# Mutating a nanobody against a Leucobacter DUF2017 protein

The target is a DUF2017 domain-containing protein from Leucobacter, possibly just one domain of it. The site is mostly helical, with many acidic side chains, several arginines and some nonpolar patches.

Target sequence: MNLTTERLLQLRADARLERETILEYRVRGGQDPAIAFEEVPELDDFVVAALRDELLEDRGQLAEYGLARLAARSSSDDAAIHQGNADRVEFELLREIADTVPELAVAVWRAAGKLTID

Starting nanobody (VHH): QVQLQESGGGLVQPGGSLRLSCAASGSDFRRYRFGWYRQAPGKQRELVAAIRGSGRTTYADSVKGRFTISRDNAKNTVYLQMNSLKPEDTAVYYCTARRLLSEDRYWGQGTQVTVSS

Computed backbone of the complex, before any changes:
Amino acid sequence: MNLTTERLLQLRADARLERETILEYRVRGGQDPAIAFEEVPELDDFVVAALRDELLEDRGQLAEYGLARLAARSSSDDAAIHQGNADRVEFELLREIADTVPELAVAVWRAAGKLTID
Amino acid sequence: QVQLQESGGGLVQPGGSLRLSCAASGSDFRRYRFGWYRQAPGKQRELVAAIRGSGRTTYADSVKGRFTISRDNAKNTVYLQMNSLKPEDTAVYYCTARRLLSEDRYWGQGTQVTVSS
Repeated sequence: MNLTTERLLQLRADARLERETILEYRVRGGQDPAIAFEEVPELDDFVVAALRDELLEDRGQLAEYGLARLAARSSSDDAAIHQGNADRVEFELLREIADTVPELAVAVWRAAGKLTID
Repeated sequence: QVQLQESGGGLVQPGGSLRLSCAASGSDFRRYRFGWYRQAPGKQRELVAAIRGSGRTTYADSVKGRFTISRDNAKNTVYLQMNSLKPEDTAVYYCTARRLLSEDRYWGQGTQVTVSS
């Protein structure tokens, strides 16, 4: 992973803005701000997601990954296969993120816990 | 929960320009990251350009300096300005939308771009 300090700072800023936008959307839609803050994921969870997407982009895998996630949500008989494929790709990326940016390990663990990997 | 409609494709000569538009409806436009992907016949779909909520952009190496992605939050529209077009840019171009920490991904129907003499 070609992750510079500057790139990580940019990714954190993007993640912060995107998290704030979701909080604003929920509150403008009438949700109690205290509930919104409790339900919206932590900043580091957004940073891990942003890093995953950057790695997928760097490797030319973002389209394939996105299509697999879409297919996994379908009613087709192949949905579970597509979910397993996407989860395996994501798990490998999460390992690299934790190895490269150890301070994100807790958020990486949360993301990995949502995957269906044997 | 968001619908995407591409427009602006067509036939253009090498060296020409086109501007693609992607109109988004349904949900709060500001929450989404947008991208343009393309798929040439017999090839896999590939990233062309992406734009984050902050406005930060990413481009495929093959289009850097020639293509520009932008977003207009007031019009709920994403653009791809394509200059200095080459025959290898011929593809169906798809607009996409997604949010961090969501598995939801939205794709438009695509718009054909053909670069030929």

All structures and binding effects here come from computing and scoring modelled interfaces, not from measurement. Numbering runs sequentially along each chain and follows no antibody scheme. Every mutation is in the binder, and each mutant is compared with the parent sequence, the best design up to that point.

## R99W

Binder R99, in CDR3, only grazes target I22. What happens with tryptophan there? Predicted affinity falls sharply, and the mutant cannot be placed reliably on the target. So slight a contact does not explain this, though the rigid ring might disturb the loop.

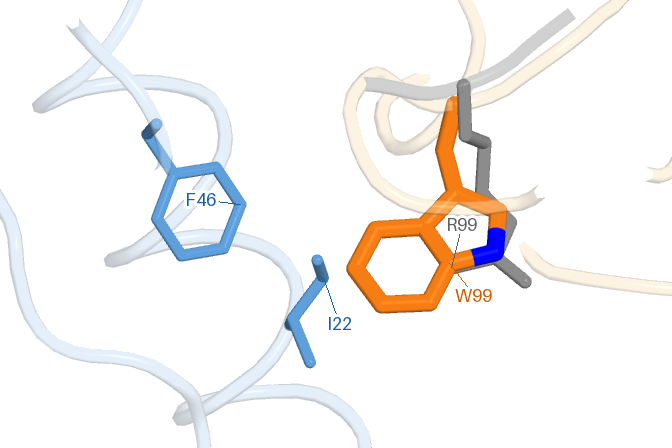
R99W near target I22 and F46, with the old side chain gray, the new one orange and target residues blue. Each close-up shows one of several predicted models, with close polar atoms joined by dashes; some don't hold up in repeat predictions, and the text doesn't count them.

## T58P

In CDR2, binder T58 just brushes target E57. How does proline fare? It comes out far behind in the prediction, with no dependable binding pose. Proline restricts the backbone and lacks an amide hydrogen, so it may distort this stretch.

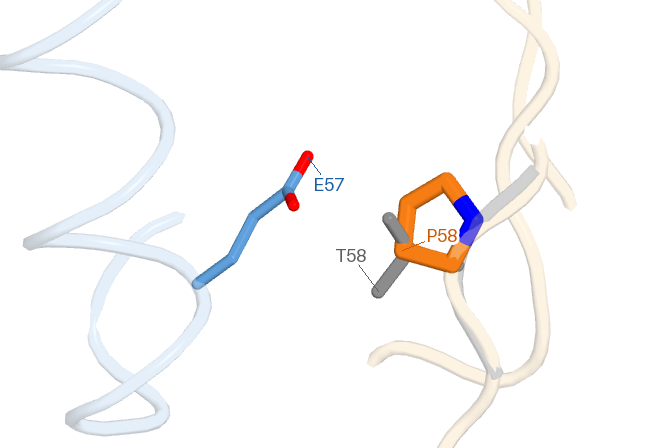
T58P laid onto the earlier design's pose, beside target E57.

## R52F

Binder R52, also in CDR2, forms salt bridges with target E54 and E57. What does phenylalanine do in its place? Predicted affinity is much lower, and the arrangement of the complex is uncertain. A neutral ring cannot pair with carboxylates, which is the likely cost.

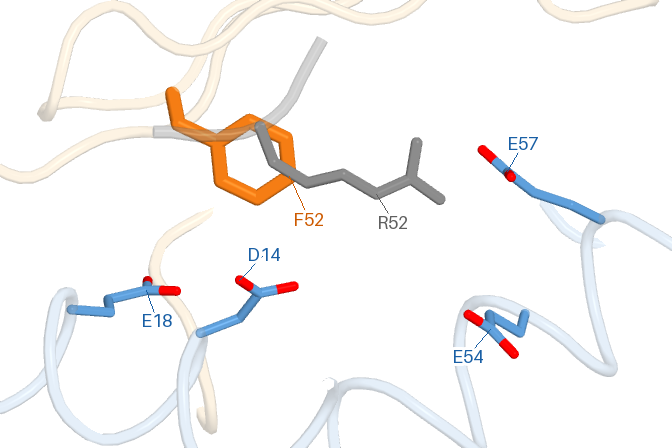
R52F with target D14, E18, E54 and E57.

## R33D

Binder R33, in CDR1, rests against target E18 and makes salt bridges with E18 and D53. What follows from reversing its charge? Predicted affinity drops steeply, and no convincing pose emerges. Aspartate would probably be repelled by the acids that arginine attracts.

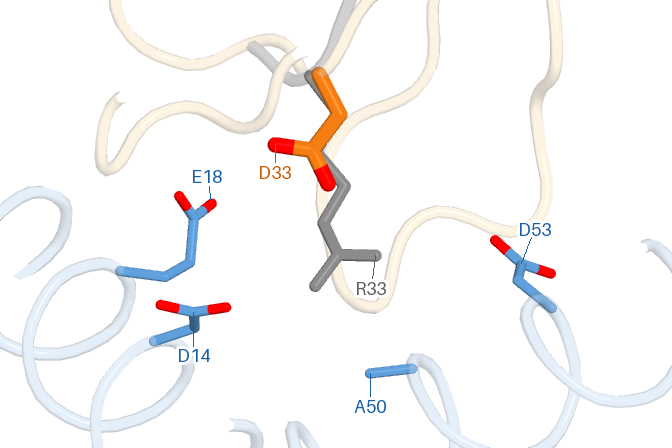
R33D among target D14, E18, A50 and D53.

## R105K

In CDR3, binder R105 lies against target G66, close to the like charge of target R52. How does lysine compare? This mutant comes out far behind in the prediction and has no trustworthy pose. The charge is unchanged, so arginine's reach or flat end group may matter, but the contacts leave the reason open.

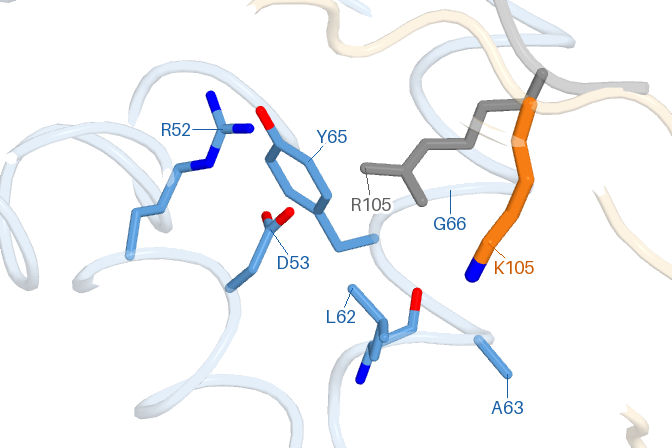
R105K laid onto the earlier design's pose, near target R52, Y65 and G66.

## R56I

Binder R56, in CDR2, leans on target Q10 and forms salt bridges with D14 and E54. What is the effect of isoleucine? Predicted affinity is far lower, with the binder's placement unresolved. A nonpolar side chain presumably leaves those acids without their partner.

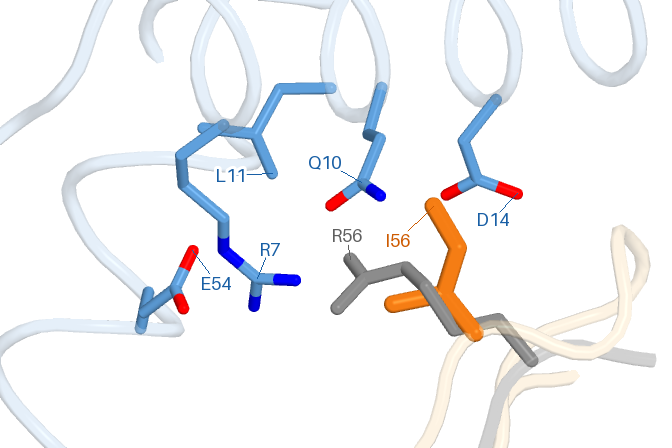
R56I with target Q10, D14 and E54.

## R30L

Binder R30, in CDR1, pairs with target E24 but sits near the positive target R28. Where does leucine leave the balance? Predicted affinity falls a long way, and no reliable pose is found. The salt bridge seems to be worth more than any relief from repulsion.

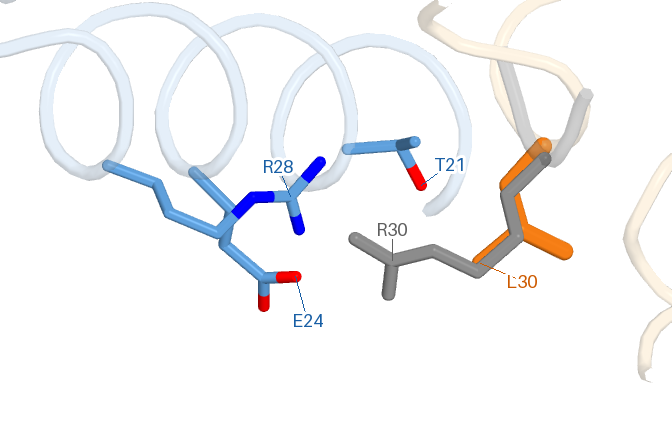
R30L laid onto the earlier design's pose, beside target T21, E24 and R28.

## R52H

What about histidine in place of binder R52, the partner of target E54 and E57? The mutant lands far behind in the prediction, without a credible pose. Histidine is shorter and mostly uncharged at neutral pH, so it probably cannot maintain the salt bridges.

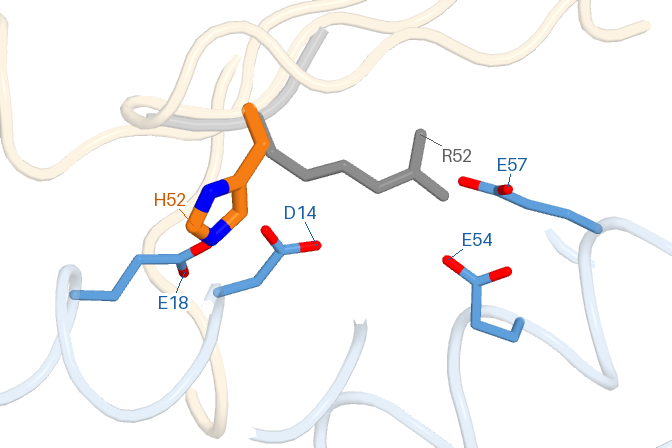
R52H with target D14, E18, E54 and E57.

## R31S

Binder R31, in CDR1, packs against target T21, I22 and Y25. What does shrinking it to serine do? Predicted affinity rises, and R31S joins the parent sequence.

Serine makes only light contact with T21 and I22. Elsewhere, the backbone of binder G53 gains a hydrogen bond to target E18, while binder L47 loses contact with target E57. The arginine had no salt bridge to give up, and removing its bulk may let the binder settle more comfortably.

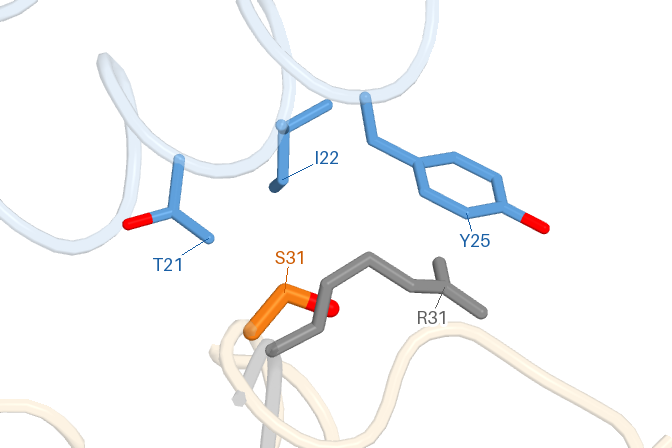
R31S facing target T21, I22 and Y25.

## R52T

With S31 in place, how does threonine do instead of binder R52 and its salt bridges to target E54 and E57? Predicted affinity is lower. Threonine only skims target D14 and E18, and both the salt bridges and the hydrogen bond from binder G53 disappear. Phenylalanine, histidine and threonine all lack arginine's long, positive side chain, which is probably what this position needs.

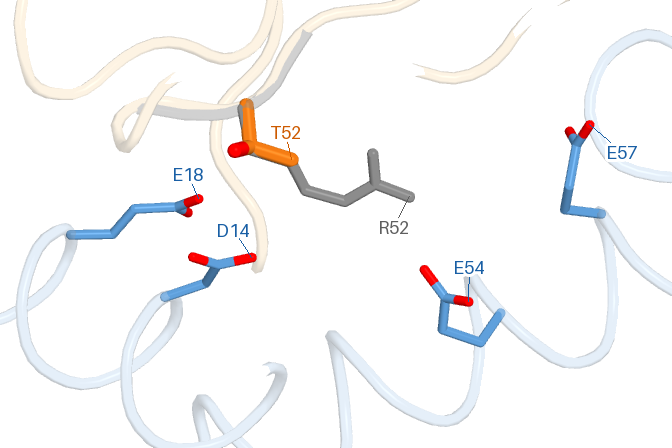
R52T with target D14, E18, E54 and E57.

## R56F

Binder R56 touches target Q10 and pairs with D14 and E54. What does an aromatic ring bring here? The mutant comes out far behind in the prediction. Phenylalanine still rests on Q10, but the salt bridges go, as does the hydrogen bond from binder G53. Together with isoleucine, this suggests that packing cannot substitute for charge here.

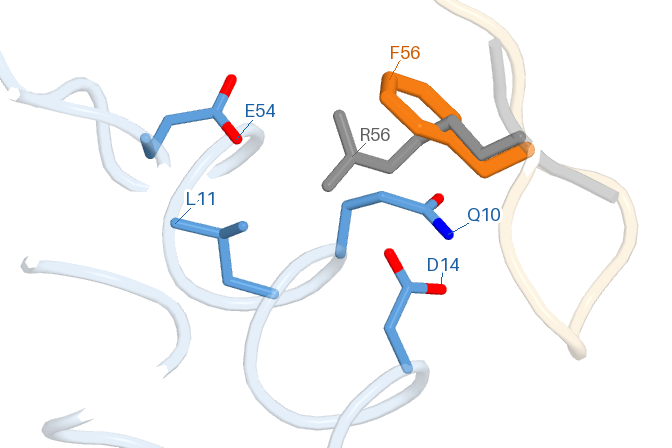
R56F with target Q10, L11, D14 and E54.

## E103H

Binder E103, in CDR3, forms a salt bridge with target R73. What happens when it becomes histidine? The mutant comes out ahead in the prediction, so the parent sequence now carries R31S and E103H.

Histidine packs against target R69 and hydrogen-bonds to R69 and E90, while binder D104 still pairs with R73. A ring that can both donate and accept hydrogen bonds plausibly suits these mixed charges better than a carboxylate does. The hydrogen bond from binder G53 is lost too, so it appears dispensable.

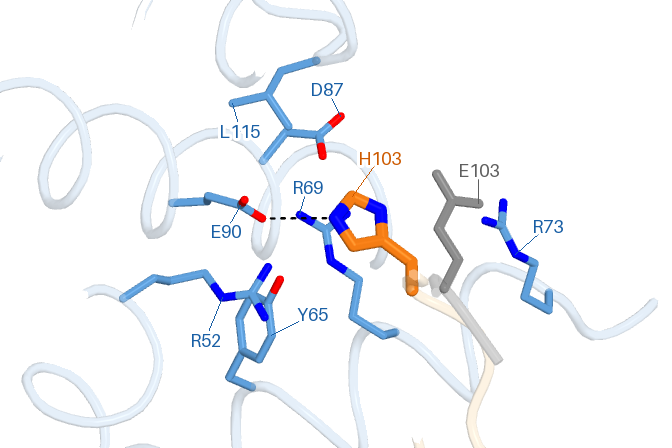
E103H among target R69, R73, D87 and E90.

## D28Y

Binder D28, in CDR1, lies against target Y25. What difference does tyrosine make? Predicted affinity is essentially unchanged, and the parent sequence keeps D28. The ring touches target T21 as well as Y25, but that extra contact apparently brings no net benefit.

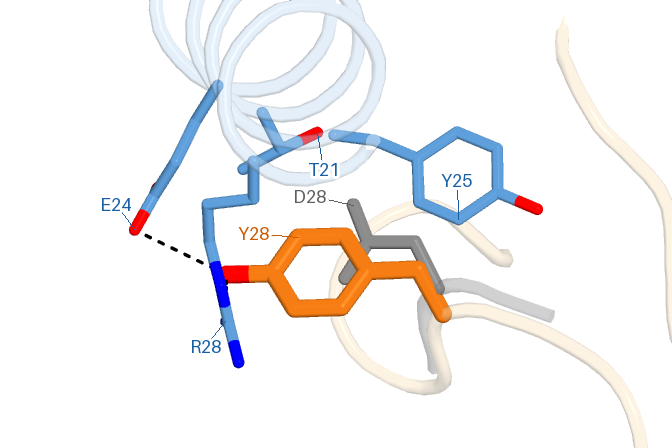
D28Y near target T21, E24, Y25 and R28.

## L101F

Binder L101, in CDR3, nestles against target P41, D45 and F46. How does the larger phenylalanine fare? Predicted affinity falls steeply, and the pose becomes uncertain. Both side chains are hydrophobic, so the likely problem is shape, with the rigid ring too broad for the space.

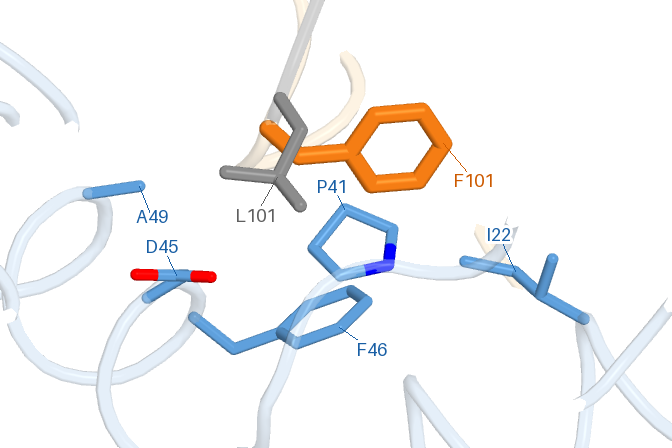
L101F beside target P41, D45, F46 and A49.

## S31Y

Binder S31 lightly touches target T21 and I22. What does tyrosine do here? It comes out behind in the prediction. The ring packs against T21, I22 and Y25, much as arginine did, while binder R30 loses its contact with T21. Both large residues trail serine, suggesting that bulk here interferes with the surrounding fit.

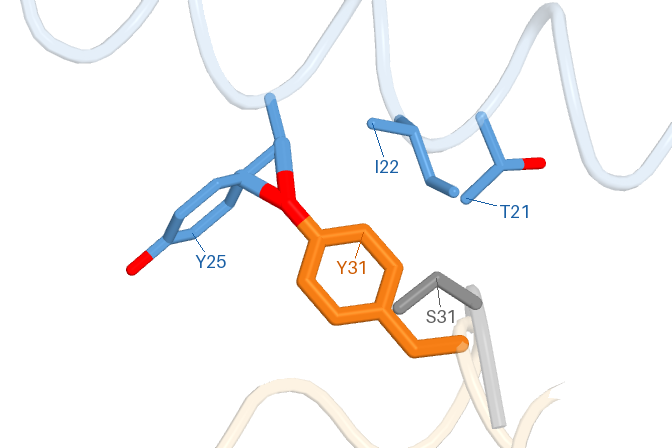
S31Y facing target T21, I22 and Y25.

## R30Y

In the parent sequence, binder R30 rests on target T21 and pairs with E24, near R28. What is the result with tyrosine? Predicted affinity is much lower, and the binder has no well-defined placement. As with leucine, losing the salt bridge to E24 is the likeliest cause.

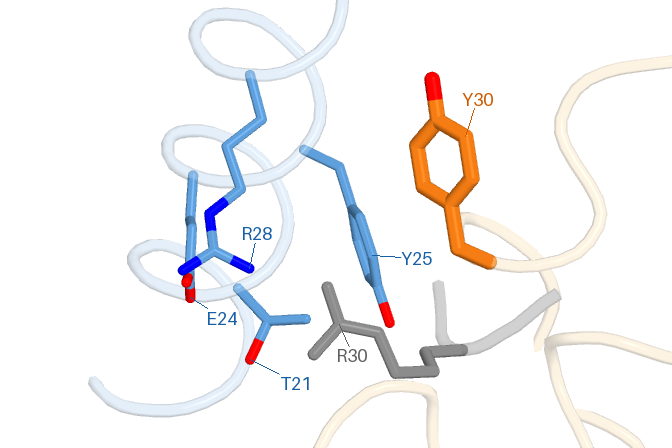
R30Y with target T21, E24, Y25 and R28.

## What this target wants from a binder

The best design carries R31S and E103H, and its predicted affinity is far higher than that of the starting nanobody, with a confidently modelled interface.

Final sequence: QVQLQESGGGLVQPGGSLRLSCAASGSDFRSYRFGWYRQAPGKQRELVAAIRGSGRTTYADSVKGRFTISRDNAKNTVYLQMNSLKPEDTAVYYCTARRLLSHDRYWGQGTQVTVSS

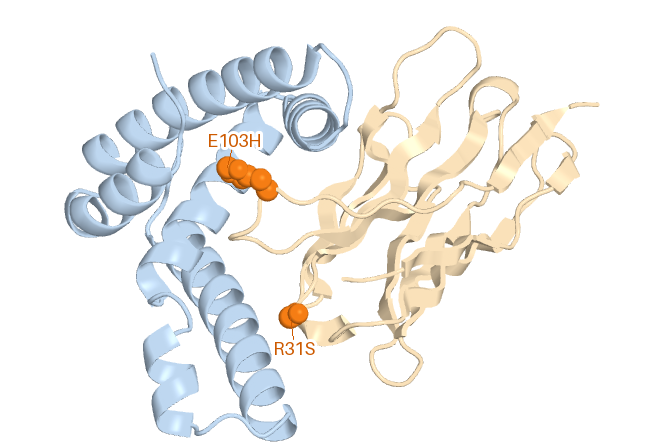
The whole final complex, with the target pale blue, the binder pale orange and the side chains changed by R31S and E103H as orange spheres.

The predictions favor arginines facing the target's acids: binder R30 at E24, R33 at E18 and D53, R52 at E54 and E57, and R56 at D14 and E54. Every replacement tried at these positions lowers predicted affinity. Binder R98 also pairs with target D53, though it is never mutated.

In CDR3, they favor leucine over phenylalanine at binder position 101, next to the untested L100, which rests on target F46, A49 and A50. They also favor histidine at binder position 103, where it hydrogen-bonds to target R69 and E90. In CDR1, a small serine does best at position 31, while position 28 takes aspartate or tyrosine about equally.

The changes to avoid, by these predictions, are removing the arginines that pair with acids, adding bulk at binder positions 31 or 101, and introducing tryptophan at 99, proline at 58 or lysine at 105.